Our starting design is a nanobody, modelled with all three of its CDR loops against a largely helical surface of the target, an ECF-subfamily sigma-24 subunit of RNA polymerase from Natranaerobius.

Here is the nanobody: QVKLQESGGGLVQPGESLTLSCAVSVRDFERYSLGWYRQAPGKQREMVASIGIFDGTDYLDSVKGRFTVSRDNTKNTVKLQMNSLKPEDTAIYYCNARELFGSSNPNYWGQGTQVTVSS

And here is the target: MKELSKQQLAELISKASHNEQAFEQLYNYFFPKIYQYIYYRVNNKEVTEDLVSDIFLKVLRNLKSLKKPEDFQSWIYSIARNALIDYYRKKGRKKEEASEAISDDETVLIDTPEDHVLLEEHSKEIFKLLEILSIEQQEVIQLRFVDELKIKEIAKVLDKSEGAIKGLLYRGLNKLSRHLDSKEVQS

Backbone model:
């Protein structure tokens, strides 16, 4: 399923609250985007599948309440972010109970299909590069460049002003640029 | 695992009514499209009635006005109310659930329940 124009996507979203085929098309268009968003941040196939399934169930239940089709992308990413926050809140409680004995920053990965191996390795490398940034800078850069959201959409997802988002991007990108320049001097 | 269990079939006289019920064992019932199919001896299975995830219904022309499909998302059931039954309605009636999320959109079938309308 290839990129849809803004007009095509808006029409699909408008129909999807009451038309089963339209909802299936909307699901197929956004599934890989939401899957990637979650998988990047949980690094576990089974958890990702469960969270994505729950996200789209919420979309099914609440799409009628969406007033403007153009708000759908920020809206579905808000739902996805909330699901992720809830997942880590729950995992944080369990990790606190166990991690006082063992420090482990990775979820257990089940054997991935060979056709997915390079993508997972690329994601881990991107996450490691971003670790020099604040958590907020990491999130904004990921949403902007990995998830390809516009500044206005990111502002809605994170409940911040567009100015705040631009500032986080500017400072984060500058810090990355200086980090990469210092690595070139050292090599 | 998805399991479908039909009930309510039987032997009736022409003009009488029956209600078929299907219990569907799934976690999130509201994301399934549901339907009733029938198969008479020596004939192909045909769709009789369907009800989608937004409660849109569709019916075989020969049963329109006589049959009504409904779903109850709190009880995970789909029902077929069959009024003014005719001998040509005699068949095994199958419940169907179609999952709309996921990579394959799988279909699930019940074992069927016999409806016989005496001639």
């Amino acid at each position: 399923m290839k990129e849809l124009s803004k007009q095509q996507l808006a029409e699909l979203i408008s129909k999807a609250s009451h038309n089963e085929q339209a909802f299936e098309q909307l699901y197929n268009y956004f599934f890989p985007k939401i899957y990637q968003y979650i998988y990047y941040r949980v690094n576990n196939k089974e958890v990702t599948e469960d969270l994505v399934s729950d996200i789209f169930l919420k979309v099914l239940r609440n799409l009628k309440s969406l007033k403007k089709p153009e708000d759908f992308q920020s809206w579905i990413y808000s739902i996805a972010r909330n699901a992720l926050i809830d997942y880590y809140r729950k995992k944080g409680r369990k990790k606190e109970e166990a991690s006082e004995a063992i420090s482990d920053d990775e979820t257990v990965l089940i054997d991935t299909p060979e056709d997915h191996v390079l993508l997972e390795e690329h994601s881990k490398e991107i996450f490691k590069l971003l670790e020099i940034l604040s958590i907020e800078q990491q999130e904004v850069i990921q949403l902007r460049f990995v998830d390809e959201l516009k500044i206005k959409e990111i502002a809605k997802v994170l409940d911040k002003s567009e100015g705040a988002i631009k500032g986080l991007l500017y400072r984060g990108l500058n810090k990355l640029s200086r980090h990469l320049d210092s690595k070139e001097v050292q090599s | 695992q998805v399991k479908l269990q039909e009930s309510g079939g039987g032997l009736v006289q022409p003009g009488e009514s029956l209600t078929l019920s299907c219990a569907v064992s799934v976690r999130d019932f509201e994301r399934y499209s549901l339907g009733w199919y029938r198969q008479a001896p020596g004939k192909q299975r045909e769709m009789v009635a369907s009800i989608g995830i937004f409660d849109g219904t569709d019916y075989l022309d020969s049963v329109k006005g006589r049959f009504t499909v409904s779903r109850d998302n709190t009880k995970n059931t789909v029902k077929l109310q069959m009024n003014s039954l005719k001998p040509e309605d005699t068949a095994i009636y199958y419940c169907n659930a179609r999952e709309l999320f996921g990579s394959s959109n799988p279909n699930y079938w019940g074992q069927g329940t016999q409806v016989t309308v005496s001639s």

Numbering runs sequentially along each chain, not by an antibody scheme. Nothing here is measured in a lab: every structure and outcome is computed.

In CDR1, R27 and E30 form salt bridges with target D54 and R61, D28 rests on target L57, and R31 hydrogen-bonds to target S53. In CDR2, I53 meets target E20, while F54 lies along the target's A16 to E20 stretch and against its F23 and L60. CDR3 sets F101 into a hydrophobic patch, with L100 and N105 at target E20 and E24. This design is our baseline until a candidate beats it.

We begin with E30D/F101V/G102S/S103P. E30 touches target L57 as well as R61, and F101 covers target F23, Y27, F56, L57 and L60. G102 grazes target Y27, and S103 has no steady partner. The combination likely makes a tighter binder, and becomes the baseline. D30 keeps the salt bridge, and V101 still reaches F23, Y27 and F56. S102 gains a backbone hydrogen bond to Y27, and P103 packs against target F31. A smaller side chain and a stiffening proline may seat CDR3 better, though we can't divide the credit.

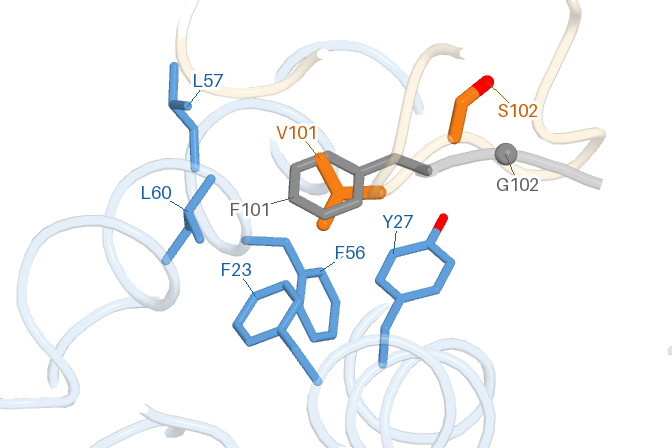
F101V and G102S near target F23, Y27, F56, L57 and L60, with old side chains gray, new ones orange and target residues blue. Each close-up shows one of several predicted models, with close polar atoms joined by dashes; the text follows the consensus of the predictions, so the two can differ.

Next is D28H/D30T/R98H/N105Q. Both aspartates now pair with target R61, R98 bridges target E20 and E24, and N105 brushes E24. According to the model, binding drops sharply, with no reliable placement of the nanobody. Removing complementary charges on both sides of the site is a plausible cause.

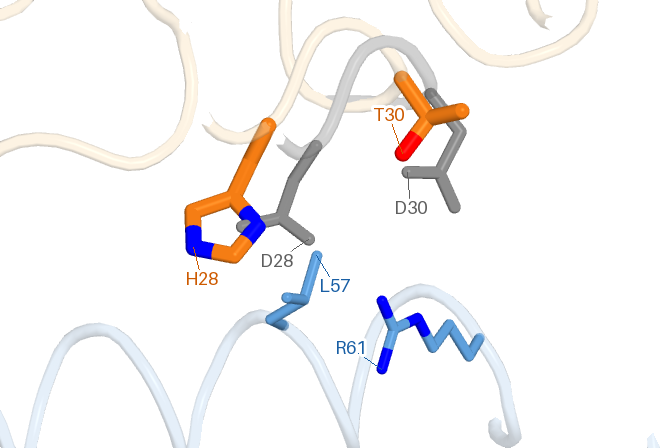
D30T and D28H beside target L57 and R61.

Now take I53V/R98N. I53 packs against target E20, F23 and L60, with a backbone hydrogen bond to E20, and R98 holds the two glutamates. In predicted binding, this is a step backward. V53 keeps only E20, and N98 finds no steady partner. The hydrogen bonds from S33 to target E20 and from S102 to target Y27 also disappear. Asparagine is short and neutral, so the missing salt bridges may explain the loss.

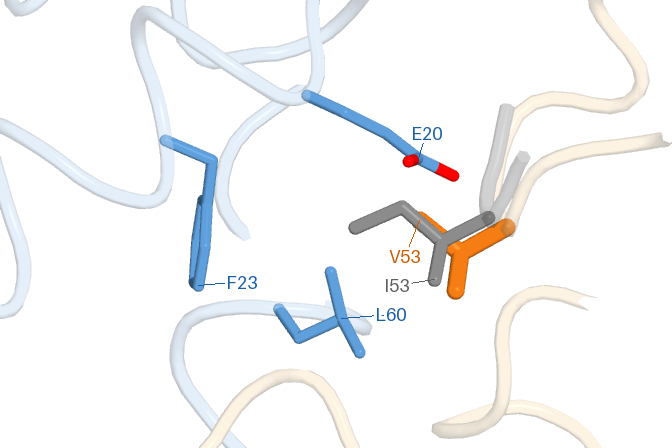
I53V with target E20, F23 and L60.

F54L/P103S changes the ring lying along target S17 to E20 and L60, and the proline on target F31. This candidate is predicted to fall far below the baseline, and has no dependable pose. The starting design managed with serine at 103, so suspicion falls on leucine, which lacks a broad, flat face.

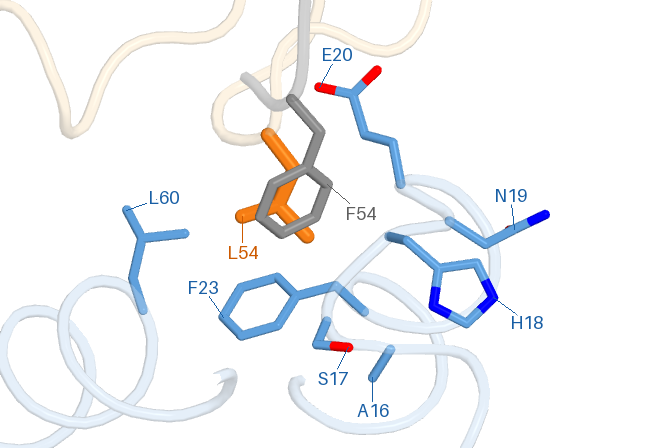
F54L against target A16 to E20, F23 and L60.

D30T/F54Q replaces that same ring along with an acid paired with target R61. It likely makes a much looser binder, and the model can't settle on an arrangement. Either the lost charge or a polar amide in place of the ring could be responsible.

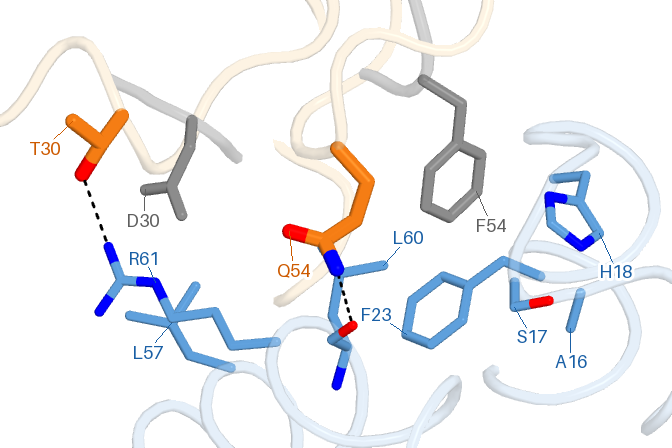
F54Q and D30T near target A16, S17, H18, F23, L57, L60 and R61.

Then comes R31S/G52L/V101K/P103M. R31 contacts target S53 and L57, G52 skims target E20, V101 sits on the target's aromatic patch, and P103 on its F31. Computed binding decreases steeply, leaving no trustworthy pose. Lysine brings a charge into nonpolar surroundings, and leucine may crowd the glycine's space, but neither is tested alone.

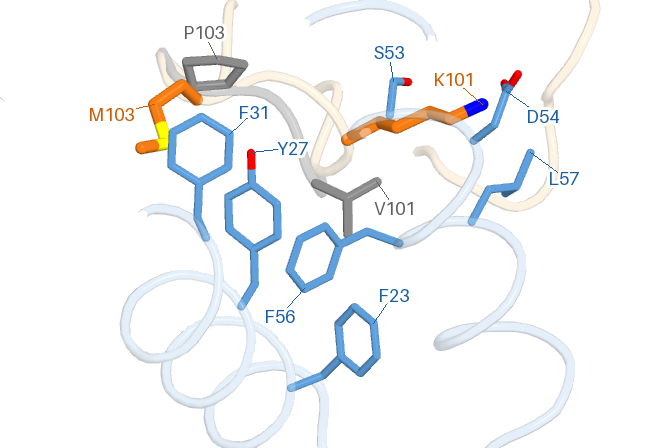
V101K and P103M, overlaid on the earlier pose, among target F23, Y27, F31, S53, F56 and L57.

With F54Q/S102M we revisit the ring on the target's loop, and change the serine whose backbone bond reaches target Y27. The prediction is a large step backward, with the placement uncertain. D30 is intact this time, which makes the missing ring a stronger suspect, though methionine may contribute.

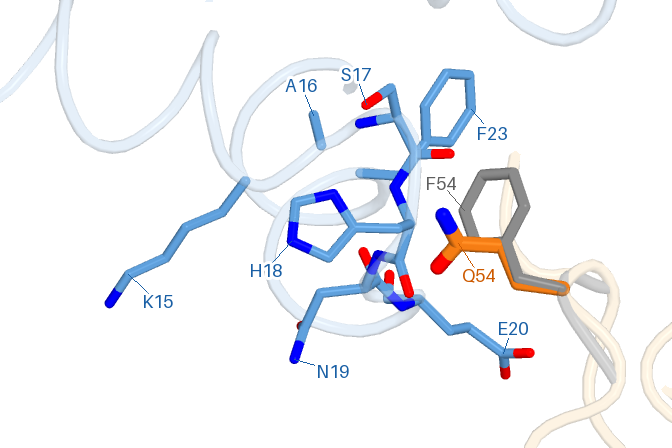
F54Q, overlaid on the earlier pose, along target K15 to E20 and F23.

F54Y/S102G alters the same two positions, with the same partners. This candidate is expected to underperform the baseline badly, and no convincing complex emerges. Tyrosine keeps the ring, so perhaps its hydroxyl doesn't fit, or perhaps glycine loosens CDR3.

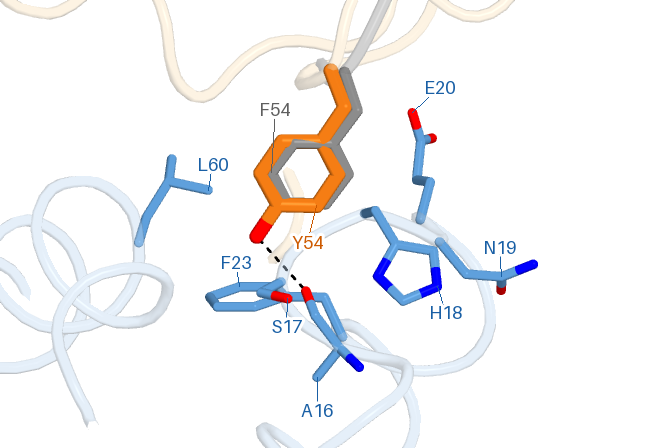
F54Y against target A16 to E20, F23 and L60.

Consider I53V/L100I, where I53 touches target E20, F23 and L60, and L100 touches target E20 and E24. The pair likely tightens binding, and we carry it forward. V53 holds E20 and L60, while I100 adds F23, apparently taking over the packing that position 53 gives up. Since valine is tolerated here, R98N looks the likelier cause of the earlier loss.

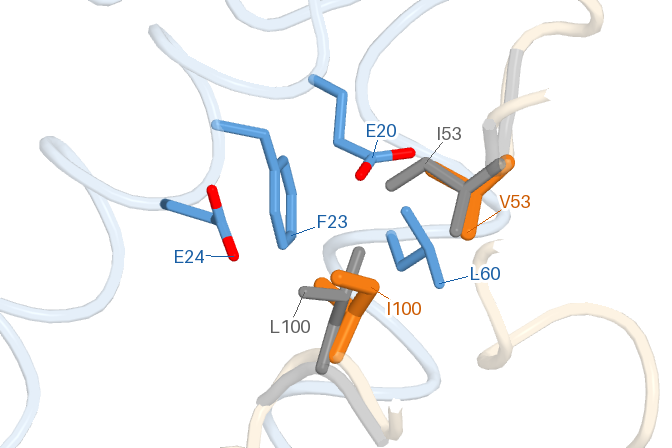
I53V and L100I around target E20, F23, E24 and L60.

D30A/N105D changes a partner of target R61 and the asparagine at the edge of target E24. The model has binding falling a long way. A30 loses the salt bridge and only grazes target L60, while D105 puts a negative charge beside E24. We have probably removed an attraction and added a repulsion.

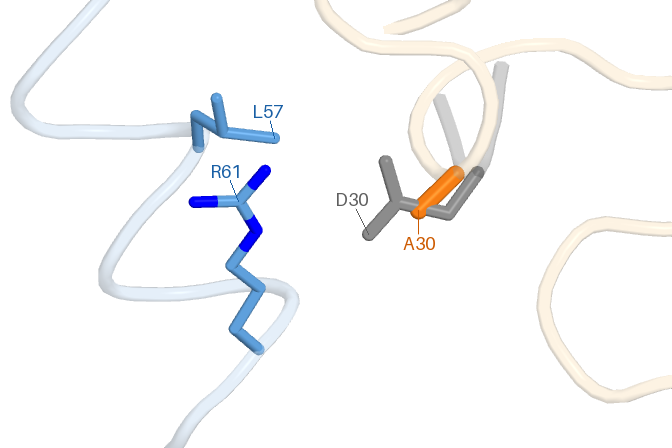
D30A near target L57 and R61.

In R31Y/V53K, the arginine contacts target S53 and L57, and the valine contacts target E20 and L60. For predicted binding this is a major setback, without a credible pose. Lysine might seem a match for E20, but it may be too long and polar beside L60. The bulky tyrosine could equally be at fault.

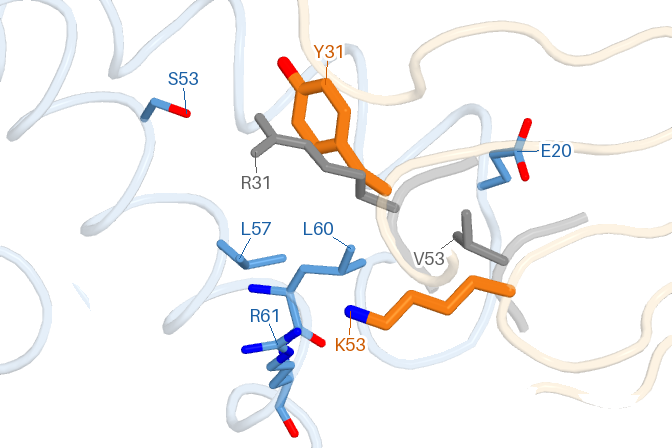
V53K and R31Y, overlaid on the earlier pose, with target E20, S53, L57, L60 and R61.

We turn to D28N/I100D. D28 touches target L57 and pairs with R61, while I100 packs on target E20, F23 and E24. The candidate trails far behind the baseline in modelled binding, and its position is unresolved. An aspartate between two glutamates would presumably be repelled, and asparagine gives up the charge facing R61.

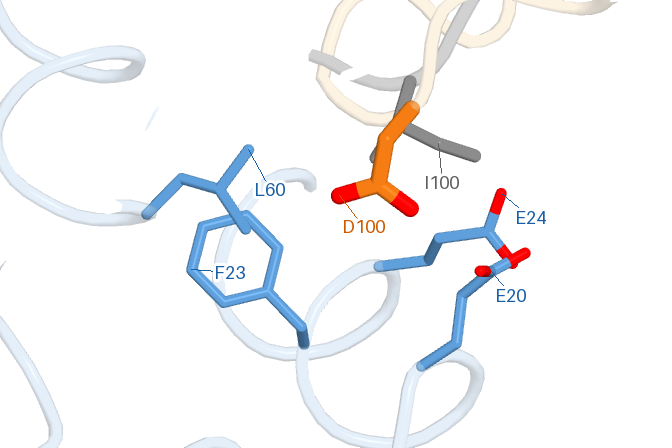
I100D among target E20, F23, E24 and L60.

G52R/R98F changes the glycine skimming target E20 and the arginine bridging E20 and E24. It likely binds far more loosely, and the model offers no firm pose. An arginine at 52 doesn't seem to stand in for one at 98, perhaps for lack of room.

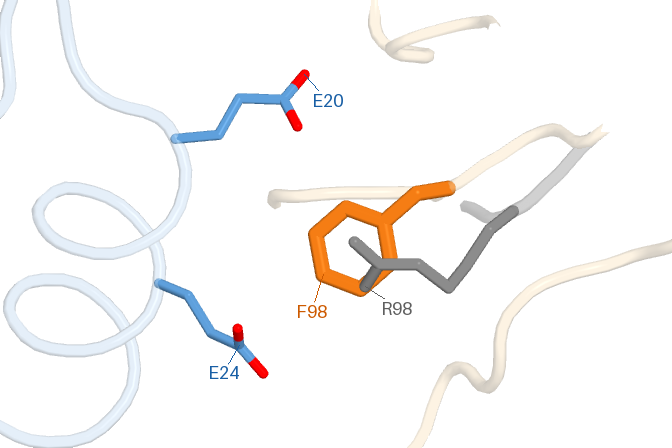
R98F facing target E20 and E24.

D28P/D30N replaces both acids that pair with target R61. By the model's account, binding is greatly reduced, and no orientation is convincing. Neither new residue can form a salt bridge, and proline may also distort CDR1.

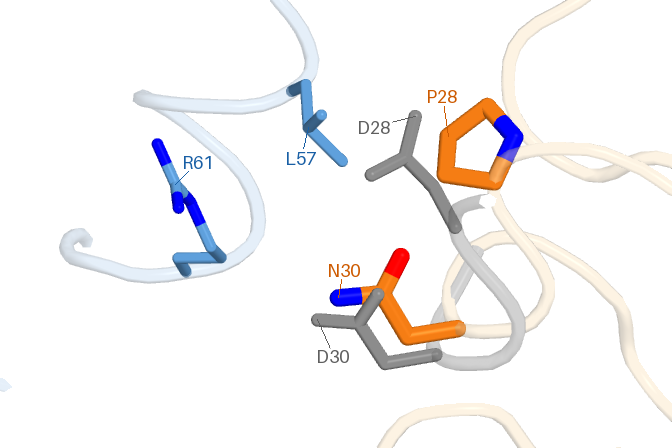
D30N and D28P beside target L57 and R61.

Next, R27H/D30E/R98Y/I100V. R27 now only brushes target D54, D30 pairs with target R61, R98 with target E20 and E24, and I100 packs on those glutamates and F23. Predicted binding takes a large step back. H27 has no steady contact, and E30 keeps its salt bridge, but D28 loses its own. Y98 only hydrogen-bonds and packs to E24, and V100 no longer reaches F23. R31 also leaves target L57, and V53 loses its backbone bond to E20. The cost may be spread across these losses.

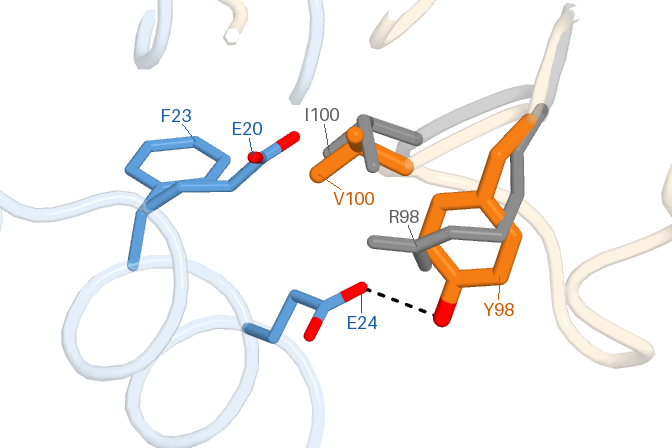
I100V and R98Y with target E20, F23 and E24.

E99D/N107Q changes two CDR3 residues with no steady target contact. This candidate is predicted to outperform the baseline, and replaces it. Neither new residue holds the target either, but their neighbors shift. I100 trades target E20 for L60, and V101 gains target L57 and a backbone hydrogen bond to Y27. Meanwhile R31 loses its bond to target S53, and F54 loses target F23. A subtle reshaping of the loop is plausible, though the contacts don't establish the cause.

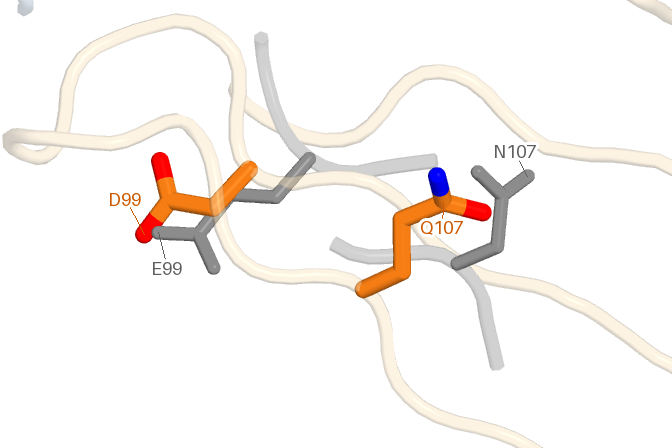
E99D and N107Q, with no target residue close enough to draw.

In P103R/N105G, the proline packs on target F31 and E49, and the asparagine grazes target Y27. The result is likely neither tighter nor looser, so the baseline stays. R103 keeps F31, and adds a salt bridge to E49 and a backbone bond to Y27. V101 gains a backbone bond to target S53, while G105 makes no steady contact. The extra bonds may be offset by a more flexible loop.

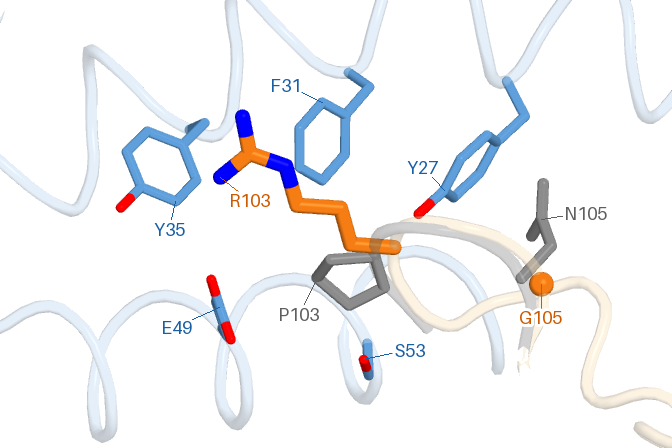
P103R and N105G near target Y27, F31, Y35, E49 and S53.

The best design therefore carries E30D/I53V/E99D/L100I/F101V/G102S/S103P/N107Q. It has a confidently modelled interface and is predicted to bind far better than the start.

Its sequence is: QVKLQESGGGLVQPGESLTLSCAVSVRDFDRYSLGWYRQAPGKQREMVASIGVFDGTDYLDSVKGRFTVSRDNTKNTVKLQMNSLKPEDTAIYYCNARDIVSPSNPQYWGQGTQVTVSS

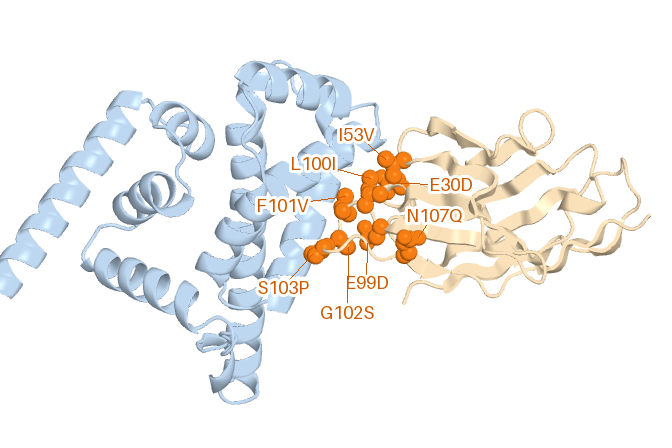
The final complex, with the target pale blue, the binder pale orange and side chains that differ from the start as orange spheres.

So what does this target want? The predictions favor a nonpolar center with matching charges on either side: acids at binder positions 28 and 30 for target R61, and arginine at 98 for target E20 and E24. They favor phenylalanine at 54 along the target's loop, and compact, branched side chains at 53, 100 and 101, which together cover target F23, F56, L57 and L60. Serine at 102 supplies hydrogen bonds to target Y27 and S53, and either proline or arginine at 103 can cover target F31 and E49.

The predictions argue against neutralizing those salt bridges, placing acids beside target E20 and E24, putting charges into the nonpolar center, enlarging G52 or replacing F54. Because every candidate combines substitutions, each of these preferences remains an inference.